A patch of protein surface that mixes greasy strand side chains with polar loops poses a double problem: a binder must cover the hydrocarbon while replacing the hydrogen bonds that nearby polar groups made with water. Here the patch belonged to protein-L-isoaspartate O-methyltransferase from Pseudomonadota, and the binder was a nanobody. All structures and binding effects were computed rather than measured.

Target sequence: MATAERQFAEARRQMVLTQLRPNKVIDEQVIAAMAALPREQFVPKAYRGVAYMDEDVAIAPGRHLMEPMVLARLLQEAEIQPSEVALVIGAATGYEVAVLARLTSTVIGLEVDAALSQQAGQTLQALGIDNVALVDGALKDGLAKQGPFNVILFAGAVPEFSPAVLQQLADGGRLIGVLRAPGAPIGQTVLVKRAGDLFPHRVLFDAGTPMLPGFERPAGFVF

Starting nanobody: QWQLVESGGGLVQAGGSLRLSCTASGFTFSSYRMAWYRQTAGNEREWVAFILPSGSAFYAKSVKGRFTISRDNAKNTVYLQMNSLKPEDTAVYYCATAEGPRYGGNRRKYWGQGTPVTVSS

Predicted structure:
């Protein structure tokens, strides 16, 4: 094993031991999925040294990988089943897509930045992750024609979960993400579970997750 | 014993069309994502398209708008309609699926034997 690979493998192990397990991540399938994936390969070479910090990691202007603990807690709360189909809104370089791909039957990644989408496709292919597809498009609309989805993840903070995106959940489906009002210093992690025409929700904990692009004019319900 | 058998390959001139078929047996076809891949000599297999049990279809960027994947669950068959063919589409085309609903780790994949497509300029 090359020295750099050994160092990243140890950093990944330390992420599990010091960031996930101490912060109420107890779902062993979520832990195993994040332990198996080289997060550093989803980060530009210049930033690989901070890939495993307990932070949202910058990957492009205005774009980040979600903080490991925040992602793990959201995935755990969604109670993901292996036969399910997931949508990731804001696929970026594909890290959150790859994590979900180890937990579900199929993952669809929606990304507005064509260069990031192309990079994500190359990384996922190189890692042999083949139960995924990437779709270019505006983030705010989701993928209504391709739904419904059992799980929807916003891979960054948004000011609202629009009714249009909520309607893309299958019955019993779960939406997970961070709600953050424009200009607020911090957001709240939220789980929405669809029950027929109702969308009950729970606020879980605070997170400083950066905003996804394309949500500058919120309409609808905010918490 | 899961089996996948491709047919419909052949020689076609650029701008032409072909329709590939893949007949499946040995599993509950309607419950599984079905995919097409292609391979040129000396290269790894390249994903082309997949179709979910729901009928939702997804495509590689190189074929989007030209190829259409579809399924007929009554016939246990997945199709690939290939239009506006280019010499770059020349490859052996493979039908594929994977075991079970759990994925993200090692899971067994099943492949057909392939059907060759040649697009002449």
């Amino acid at each position: 094993m090359a020295t750099a690979e050994r160092q990243f493998a140890e950093a990944r192990r330390q992420m599990v031991l010091t960031q996930l397990r101490p912060n109420k991540v107890i779902d062993e399938q979520v832990i195993a999925a994040m332990a198996a994936l080289p997060r550093e390969q989803f980060v530009p070479k210049a930033y690989r040294g901070v890939a495993y910090m307990d932070e949202d990691v910058a990957i492009a202007p205005g774009r980040h990988l979600m903080e490991p603990m925040v992602l793990a807690r959201l995935l755990q709360e969604a109670e993901i089943q292996p036969s399910e189909v997931a949508l990731v809104i804001g696929a970026a370089t594909g890290y959150e897509v790859a994590v979900l791909a180890r937990l579900t039957s199929t993952v669809i990644g929606l990304e507005v930045d064509a260069a990031l989408s192309q990079q994500a496709g190359q990384t996922l292919q190189a890692l042999g992750i083949d139960n995924v597809a990437l779709v270019d498009g505006a983030l705010k609309d989701g993928l209504a024609k391709q739904g419904p989805f059992n799980v929807i993840l916003f891979a960054g903070a948004v000011p609202e979960f629009s009714p249009a995106v909520l309607q893309q959940l299958a019955d019993g489906g779960r939406l997970i993400g961070v709600l953050r009002a424009p200009g607020a210093p911090i957001g709240q992690t939220v789980l929405v579970k669809r029950a027929g025409d109702l969308f009950p929700h729970r606020v879980l904990f605070d997170a400083g997750t950066p905003m996804l692009p394309g949500f500058e004019r919120p309409a609808g319900f905010v918490f | 014993q899961w089996q996948l058998v491709e047919s419909g390959g052949g020689l076609v001139q650029a701008g032409g069309s072909l329709r590939l078929s893949c007949t499946a047996s040995g599993f509950t076809f309607s419950s599984y994502r079905m995919a097409w891949y292609r391979q040129t000599a000396g290269n790894e297999r390249e994903w082309v398209a997949f179709i979910l049990p729901s009928g939702s279809a997804f495509y590689a960027k190189s074929v989007k708008g030209r190829f259409t994947i579809s399924r007929d669950n009554a016939k246990n068959t997945v199709y690939l309609q290939m239009n506006s063919l280019k010499p770059e589409d020349t490859a052996v085309y493979y039908c594929a699926t994977a075991e079970g609903p759990r994925y993200g780790g090692n899971r067994r994949k099943y492949w057909g034997q392939g059907t060759p497509v040649t697009v002449s300029s």

Residues were numbered sequentially along each chain. Each variant was made from the working design, meaning the best so far, and compared with it.

## Variant 1

The first swaps were Arg33→Lys, Ser56→Thr, Tyr103→Leu and Arg107→Glu. In CDR1, Arg33 had hydrogen-bonded to target Thr106 and the Ser105 backbone and rested against Asn131. Ser56 in CDR2 had bonded to the target's Gln146 backbone, while Tyr103 and Arg107 in CDR3 only grazed the surface.

The modelled interface after these swaps was plausibly far less stable. No reliable pose emerged, and no single swap could be blamed.

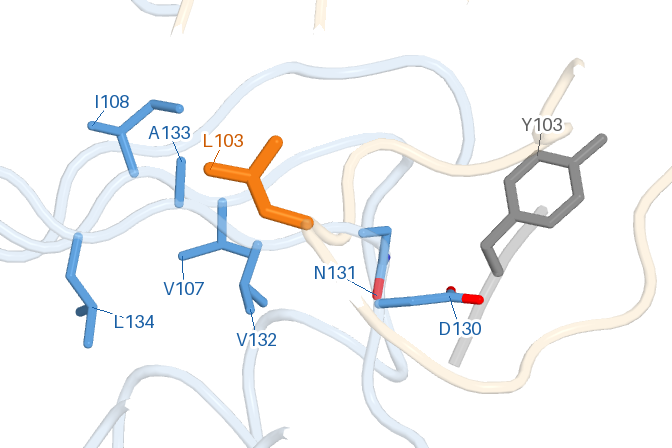
Tyr103→Leu is overlaid on the earlier pose near target Ile108 and Asp130 to Leu134, with the old side chain gray, the new orange and the target blue. Throughout, dashed lines are the polar contacts of just the one model drawn; only those that persist from model to model count as bonds in the text.

## Variant 2

Arg33→Gly came with Phe58→Leu, Tyr103→Phe and Arg107→Gly. Phe58, in CDR2, had covered target Ile108, Ala133, Val135 and Gln146.

Judged against the working design, this variant's predicted hold was far looser. It could not be placed with confidence, perhaps because it gave up both Arg33's hydrogen bonds and Phe58's broad ring.

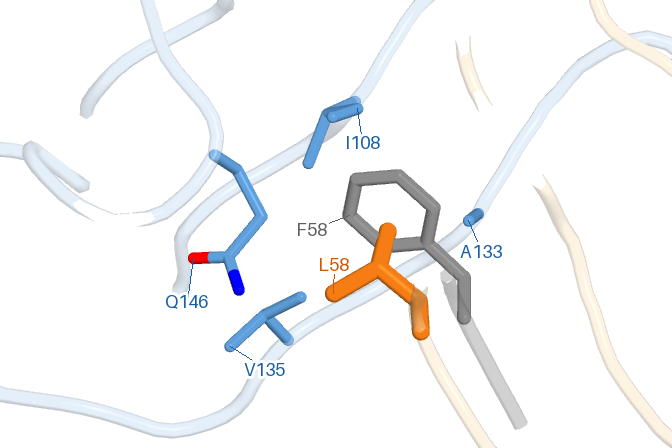
Phe58→Leu is shown with target Ile108, Ala133, Val135 and Gln146.

## Variant 3

Arg33→His accompanied three CDR3 swaps: Tyr103→Gln, Gly104→Glu and Lys109→Arg. Gly104 had brushed target Arg102, and Lys109 had formed a salt bridge with target Asp130.

The computed binding outlook was strongly negative. Arg109 kept the salt bridge, and binder Tyr37 gained a hydrogen bond to the target's Asp130 backbone. The shorter His33 still bonded to target Thr106 but missed Ser105 and Asn131, a possible cause that was not isolated.

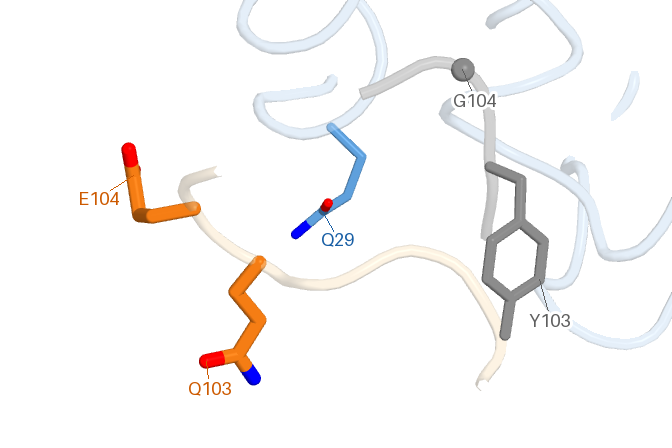
Tyr103→Gln and Gly104→Glu appear near target Gln29, with the old binder overlaid on the new pose.

## Variant 4

Here Leu52→Lys was examined alone. This CDR2 leucine had nestled against target Val85 and Thr106.

Predicted binding was greatly diminished by the swap, and no dependable pose remained. A charged amine probably made a poor partner for those methyl-bearing side chains.

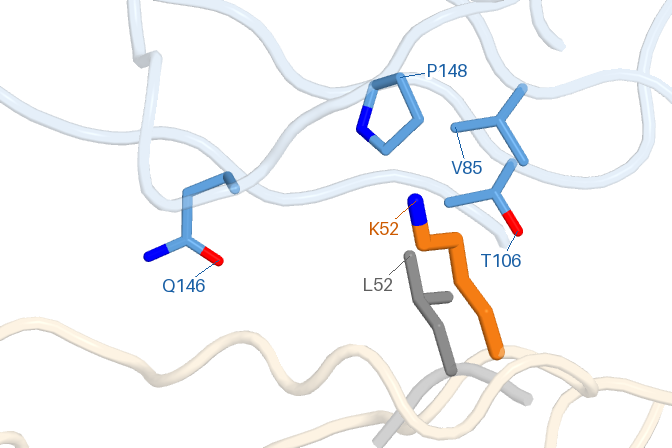
Leu52→Lys is shown with target Val85, Thr106, Gln146 and Pro148.

## Variant 5

Leu52→Ser changed the same contact with target Val85 and Thr106.

After this swap, the computed interface was plausibly much less stable. The pose was uncertain, but serine was presumably too short and polar to replace leucine's packing.

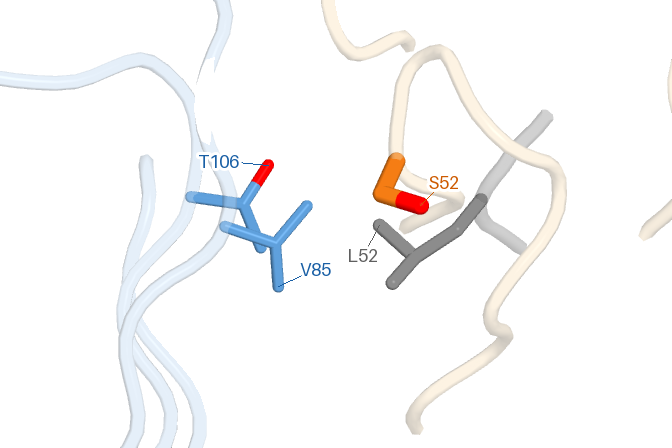
Leu52→Ser is shown with target Val85 and Thr106.

## Variant 6

Leu52→Tyr put an aromatic ring where leucine had met target Val85 and Thr106.

Against the working design, the variant's expected hold was much looser, again without a trustworthy pose. With charged, small and aromatic replacements all disfavored, the position appeared to need both leucine's nonpolar character and its shape.

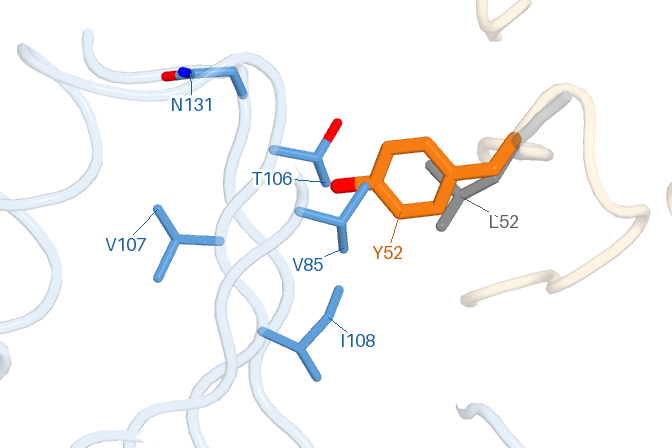
Leu52→Tyr is overlaid on the earlier pose near target Val85, Thr106 and Ile108.

## Variant 7

Gly105→Trp replaced a CDR3 glycine that had lightly touched target Arg102.

The predicted binding outlook was likely neutral, and the swap was not kept. Tryptophan made no lasting target contact, which suggested that its bulk was accommodated outside the interface.

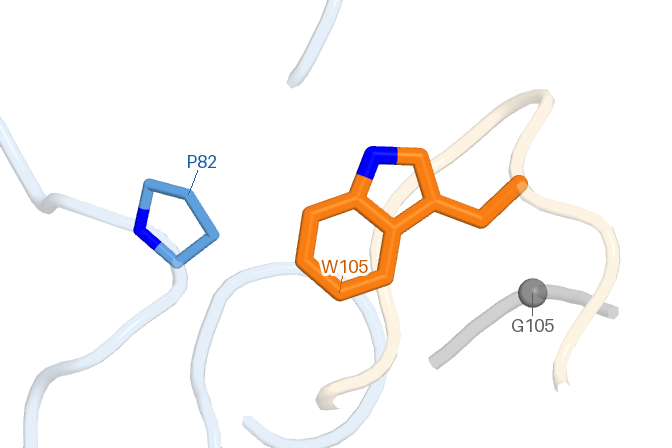
Gly105→Trp appears with target Pro82, the old binder overlaid on the new pose.

## Variant 8

Here Arg33→Tyr, Phe58→Met, Tyr103→Phe and Gly104→Arg were examined together. Arg33 had supplied hydrogen bonds and Phe58 had covered strand side chains, whereas the other two made only glancing contacts.

Modelled binding was sharply diminished, and no convincing pose was found. Changing binder positions 33 and 58 was a plausible cause, as in variant 2, though the effects could not be separated.

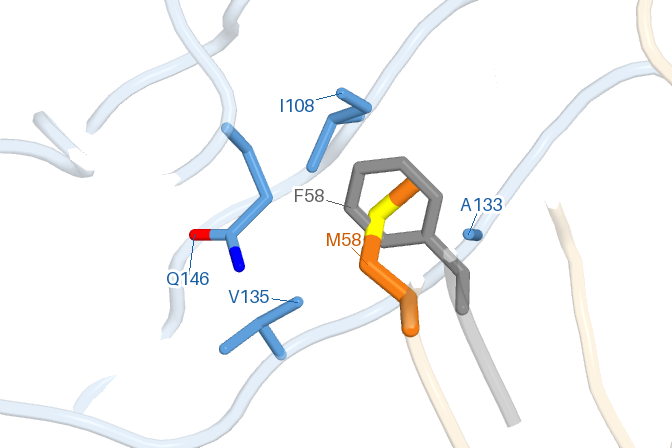
Phe58→Met is shown with target Ile108, Ala133, Val135 and Gln146.

## Variant 9

Leu52→Tyr was combined with Tyr103→Val, Gly104→Glu and Arg107→Asn. Of the old residues, only Leu52 had packed closely, against target Val85 and Thr106.

The predicted interface was plausibly far less stable, with no reliable pose. Leu52→Tyr alone had done likewise, so the CDR3 swaps evidently offered no rescue.

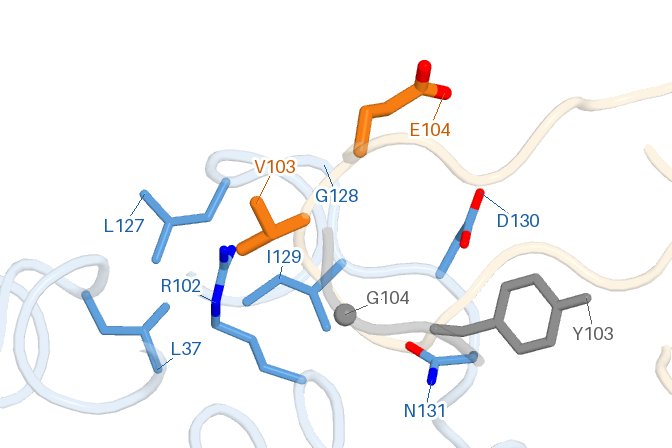
Tyr103→Val and Gly104→Glu are overlaid on the earlier pose near target Arg102 and Leu127 to Asn131.

## Variant 10

Lys109→Tyr replaced the CDR3 lysine that had paired with the charge of target Asp130.

Judged against the working design, the variant's predicted hold was firmer, and the swap was carried forward. Tyr109 hydrogen-bonded to the same aspartate, which binder Tyr37 now also leaned on, while binder Pro101 gained packing against target Arg102 and Leu103. Exposed salt bridges often contribute little because water competes for both charges, so the added packing may have outweighed the loss.

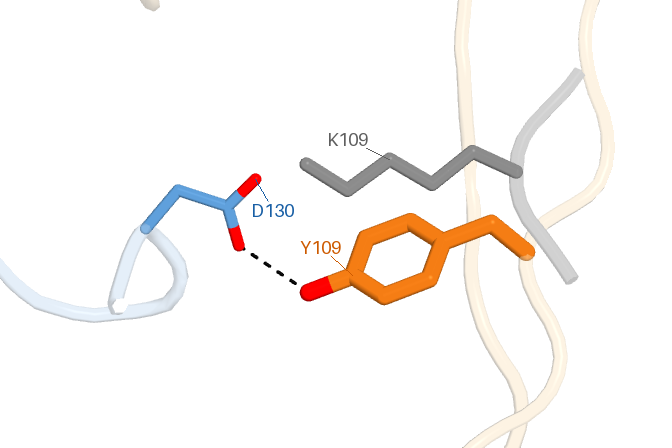
Lys109→Tyr is shown with target Asp130.

## Variant 11

The swaps were Arg33→Thr, Phe50→Tyr, Gly104→Arg and Arg107→Asp. In the new working design, Arg33 had engaged target Thr106 and Asn131, and Phe50 in CDR2 had covered target Thr106, Ile108, Val132 and Ala133. Gly104's backbone had hydrogen-bonded to target Arg102, and Arg107 to the backbone of target Ala101 and Thr104.

The computed binding outlook was strongly negative. The pose shifted: Tyr50 bonded to the target backbone from Asp130 to Val132 but left Thr106 and Ile108. Thr33 kept target Thr106, while binder positions 104 and 107 lost their hydrogen bonds, as did Tyr37. The new polar contacts apparently did not repay these combined losses.

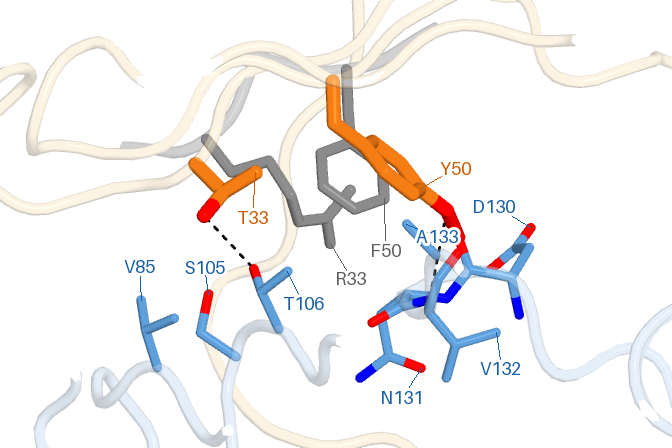
Phe50→Tyr and Arg33→Thr are shown with target Ser105, Thr106 and Asp130 to Ala133.

## Variant 12

Here Ser56→Thr was examined alone. The serine had hydrogen-bonded to the backbone of target Gln146.

Predicted binding was greatly diminished. Thr56 lay against that glutamine without the bond, suggesting that its extra methyl group kept the hydroxyl from aligning. This swap might by itself have accounted for variant 1.

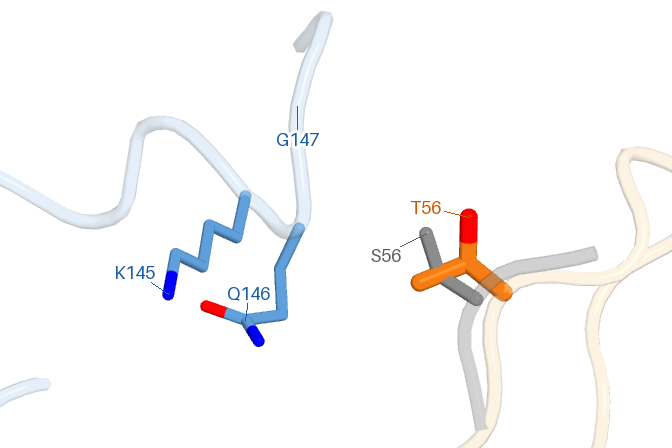
Ser56→Thr is shown with target Lys145, Gln146 and Gly147.

## Variant 13

Gly105→Gln changed the CDR3 glycine that had skimmed target Arg102.

The modelled interface afterward was plausibly much less stable. Gln105 merely brushed target Arg102 and Leu127, contacts that did not explain the result. Nor did size alone, since tryptophan had been tolerated here, albeit before Lys109→Tyr.

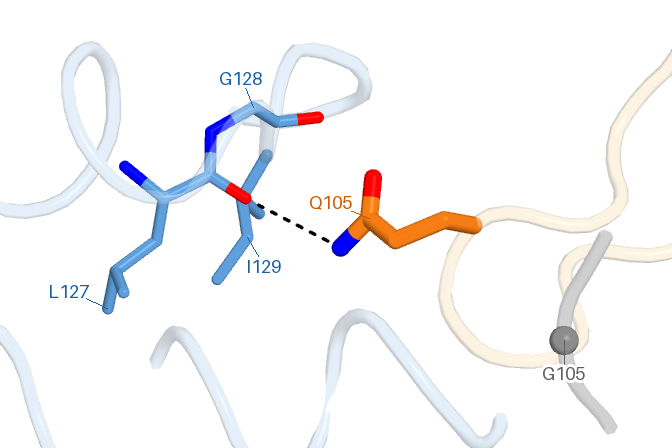
Gly105→Gln appears near target Leu127, Gly128 and Ile129, with the old binder overlaid on the new pose.

## Variant 14

Gly100→His added a side chain where CDR3 had scarcely reached target Pro82.

Compared with the working design, the variant's computed hold was firmer, and the swap was kept. His100 settled against target Pro82 and Ser83, although binder Tyr37 lost its contacts with target Asp130. The ring probably covered loop surface that glycine had left open.

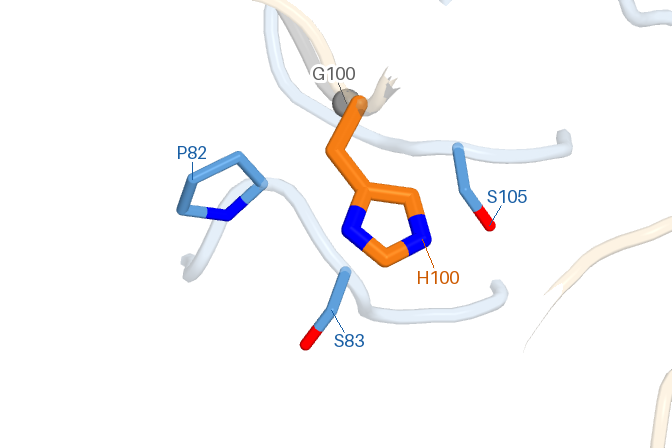
Gly100→His is shown with target Pro82, Ser83 and Ser105.

## Variant 15

Met34→Ile in CDR1 joined Pro101→Asp, Arg102→Lys and Tyr109→Gln in CDR3. Met34 had made no persistent target contact, and Pro101 had rested on target Pro82 and Arg102 to Thr104. The binder's Arg102 had grazed target Gln29, and Tyr109 had bonded to and packed against target Asp130.

The predicted binding outlook was likely positive, and all four swaps were kept. Gln109 preserved the hydrogen bond, Ile34 stayed off the interface, and Asp101 and Lys102 only brushed target Pro82. The backbones of binder Ala57 and His100 gained hydrogen bonds to target Gln146 and Ser83, respectively, while some other CDR3 contacts lapsed. The loops may have reseated, but no single swap could be credited.

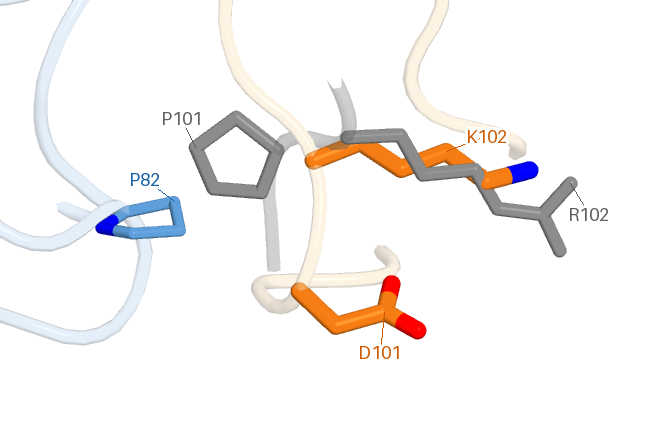
Pro101→Asp and Arg102→Lys appear near target Pro82, with the old binder overlaid on the new pose.

## The design and its site

Variant 15 was the overall best, with predicted binding far better than the start's. Its net swaps were Met34→Ile, Gly100→His, Pro101→Asp, Arg102→Lys and Lys109→Gln.

Final nanobody: QWQLVESGGGLVQAGGSLRLSCTASGFTFSSYRIAWYRQTAGNEREWVAFILPSGSAFYAKSVKGRFTISRDNAKNTVYLQMNSLKPEDTAVYYCATAEHDKYGGNRRQYWGQGTPVTVSS

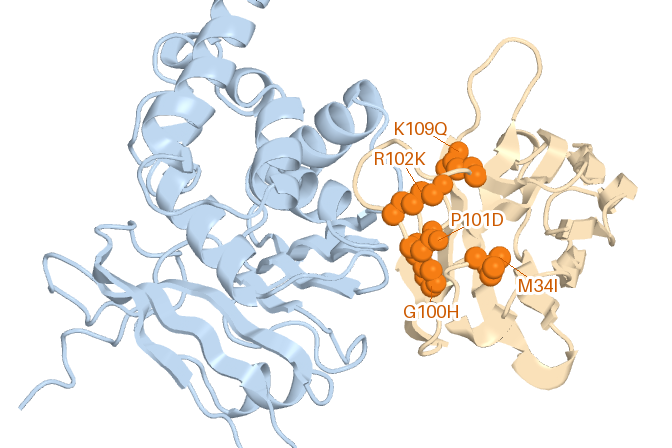
The whole final complex shows the target in pale blue, the binder in pale orange and the side chains that differ from the start as orange spheres.

The predictions favored a nonpolar CDR2 core, with Phe50 and Phe58 spread over the strands around target Ile108 and Ala133, and Leu52 fitted against target Val85 and Thr106. Around it they favored well-placed polar groups: the long Arg33 reaching target Ser105 and Thr106, and the small Ser56 meeting the target's Gln146 backbone. Framework Lys61 paired with target Asp136 but was never varied.

In CDR3, they favored histidine at 100 against target Ser83 and a neutral hydrogen-bond donor at 109 facing target Asp130. Binder Tyr103, Gly104 and Arg107 also bonded to target backbone in the final model, although, like Arg33, they were only ever swapped in groups.

The clearest things to avoid, by these predictions, were lysine, serine or tyrosine at binder position 52, threonine at 56 and glutamine at 105. Overall, they favored leaving the closely fitted core intact and adjusting CDR3 at its rim.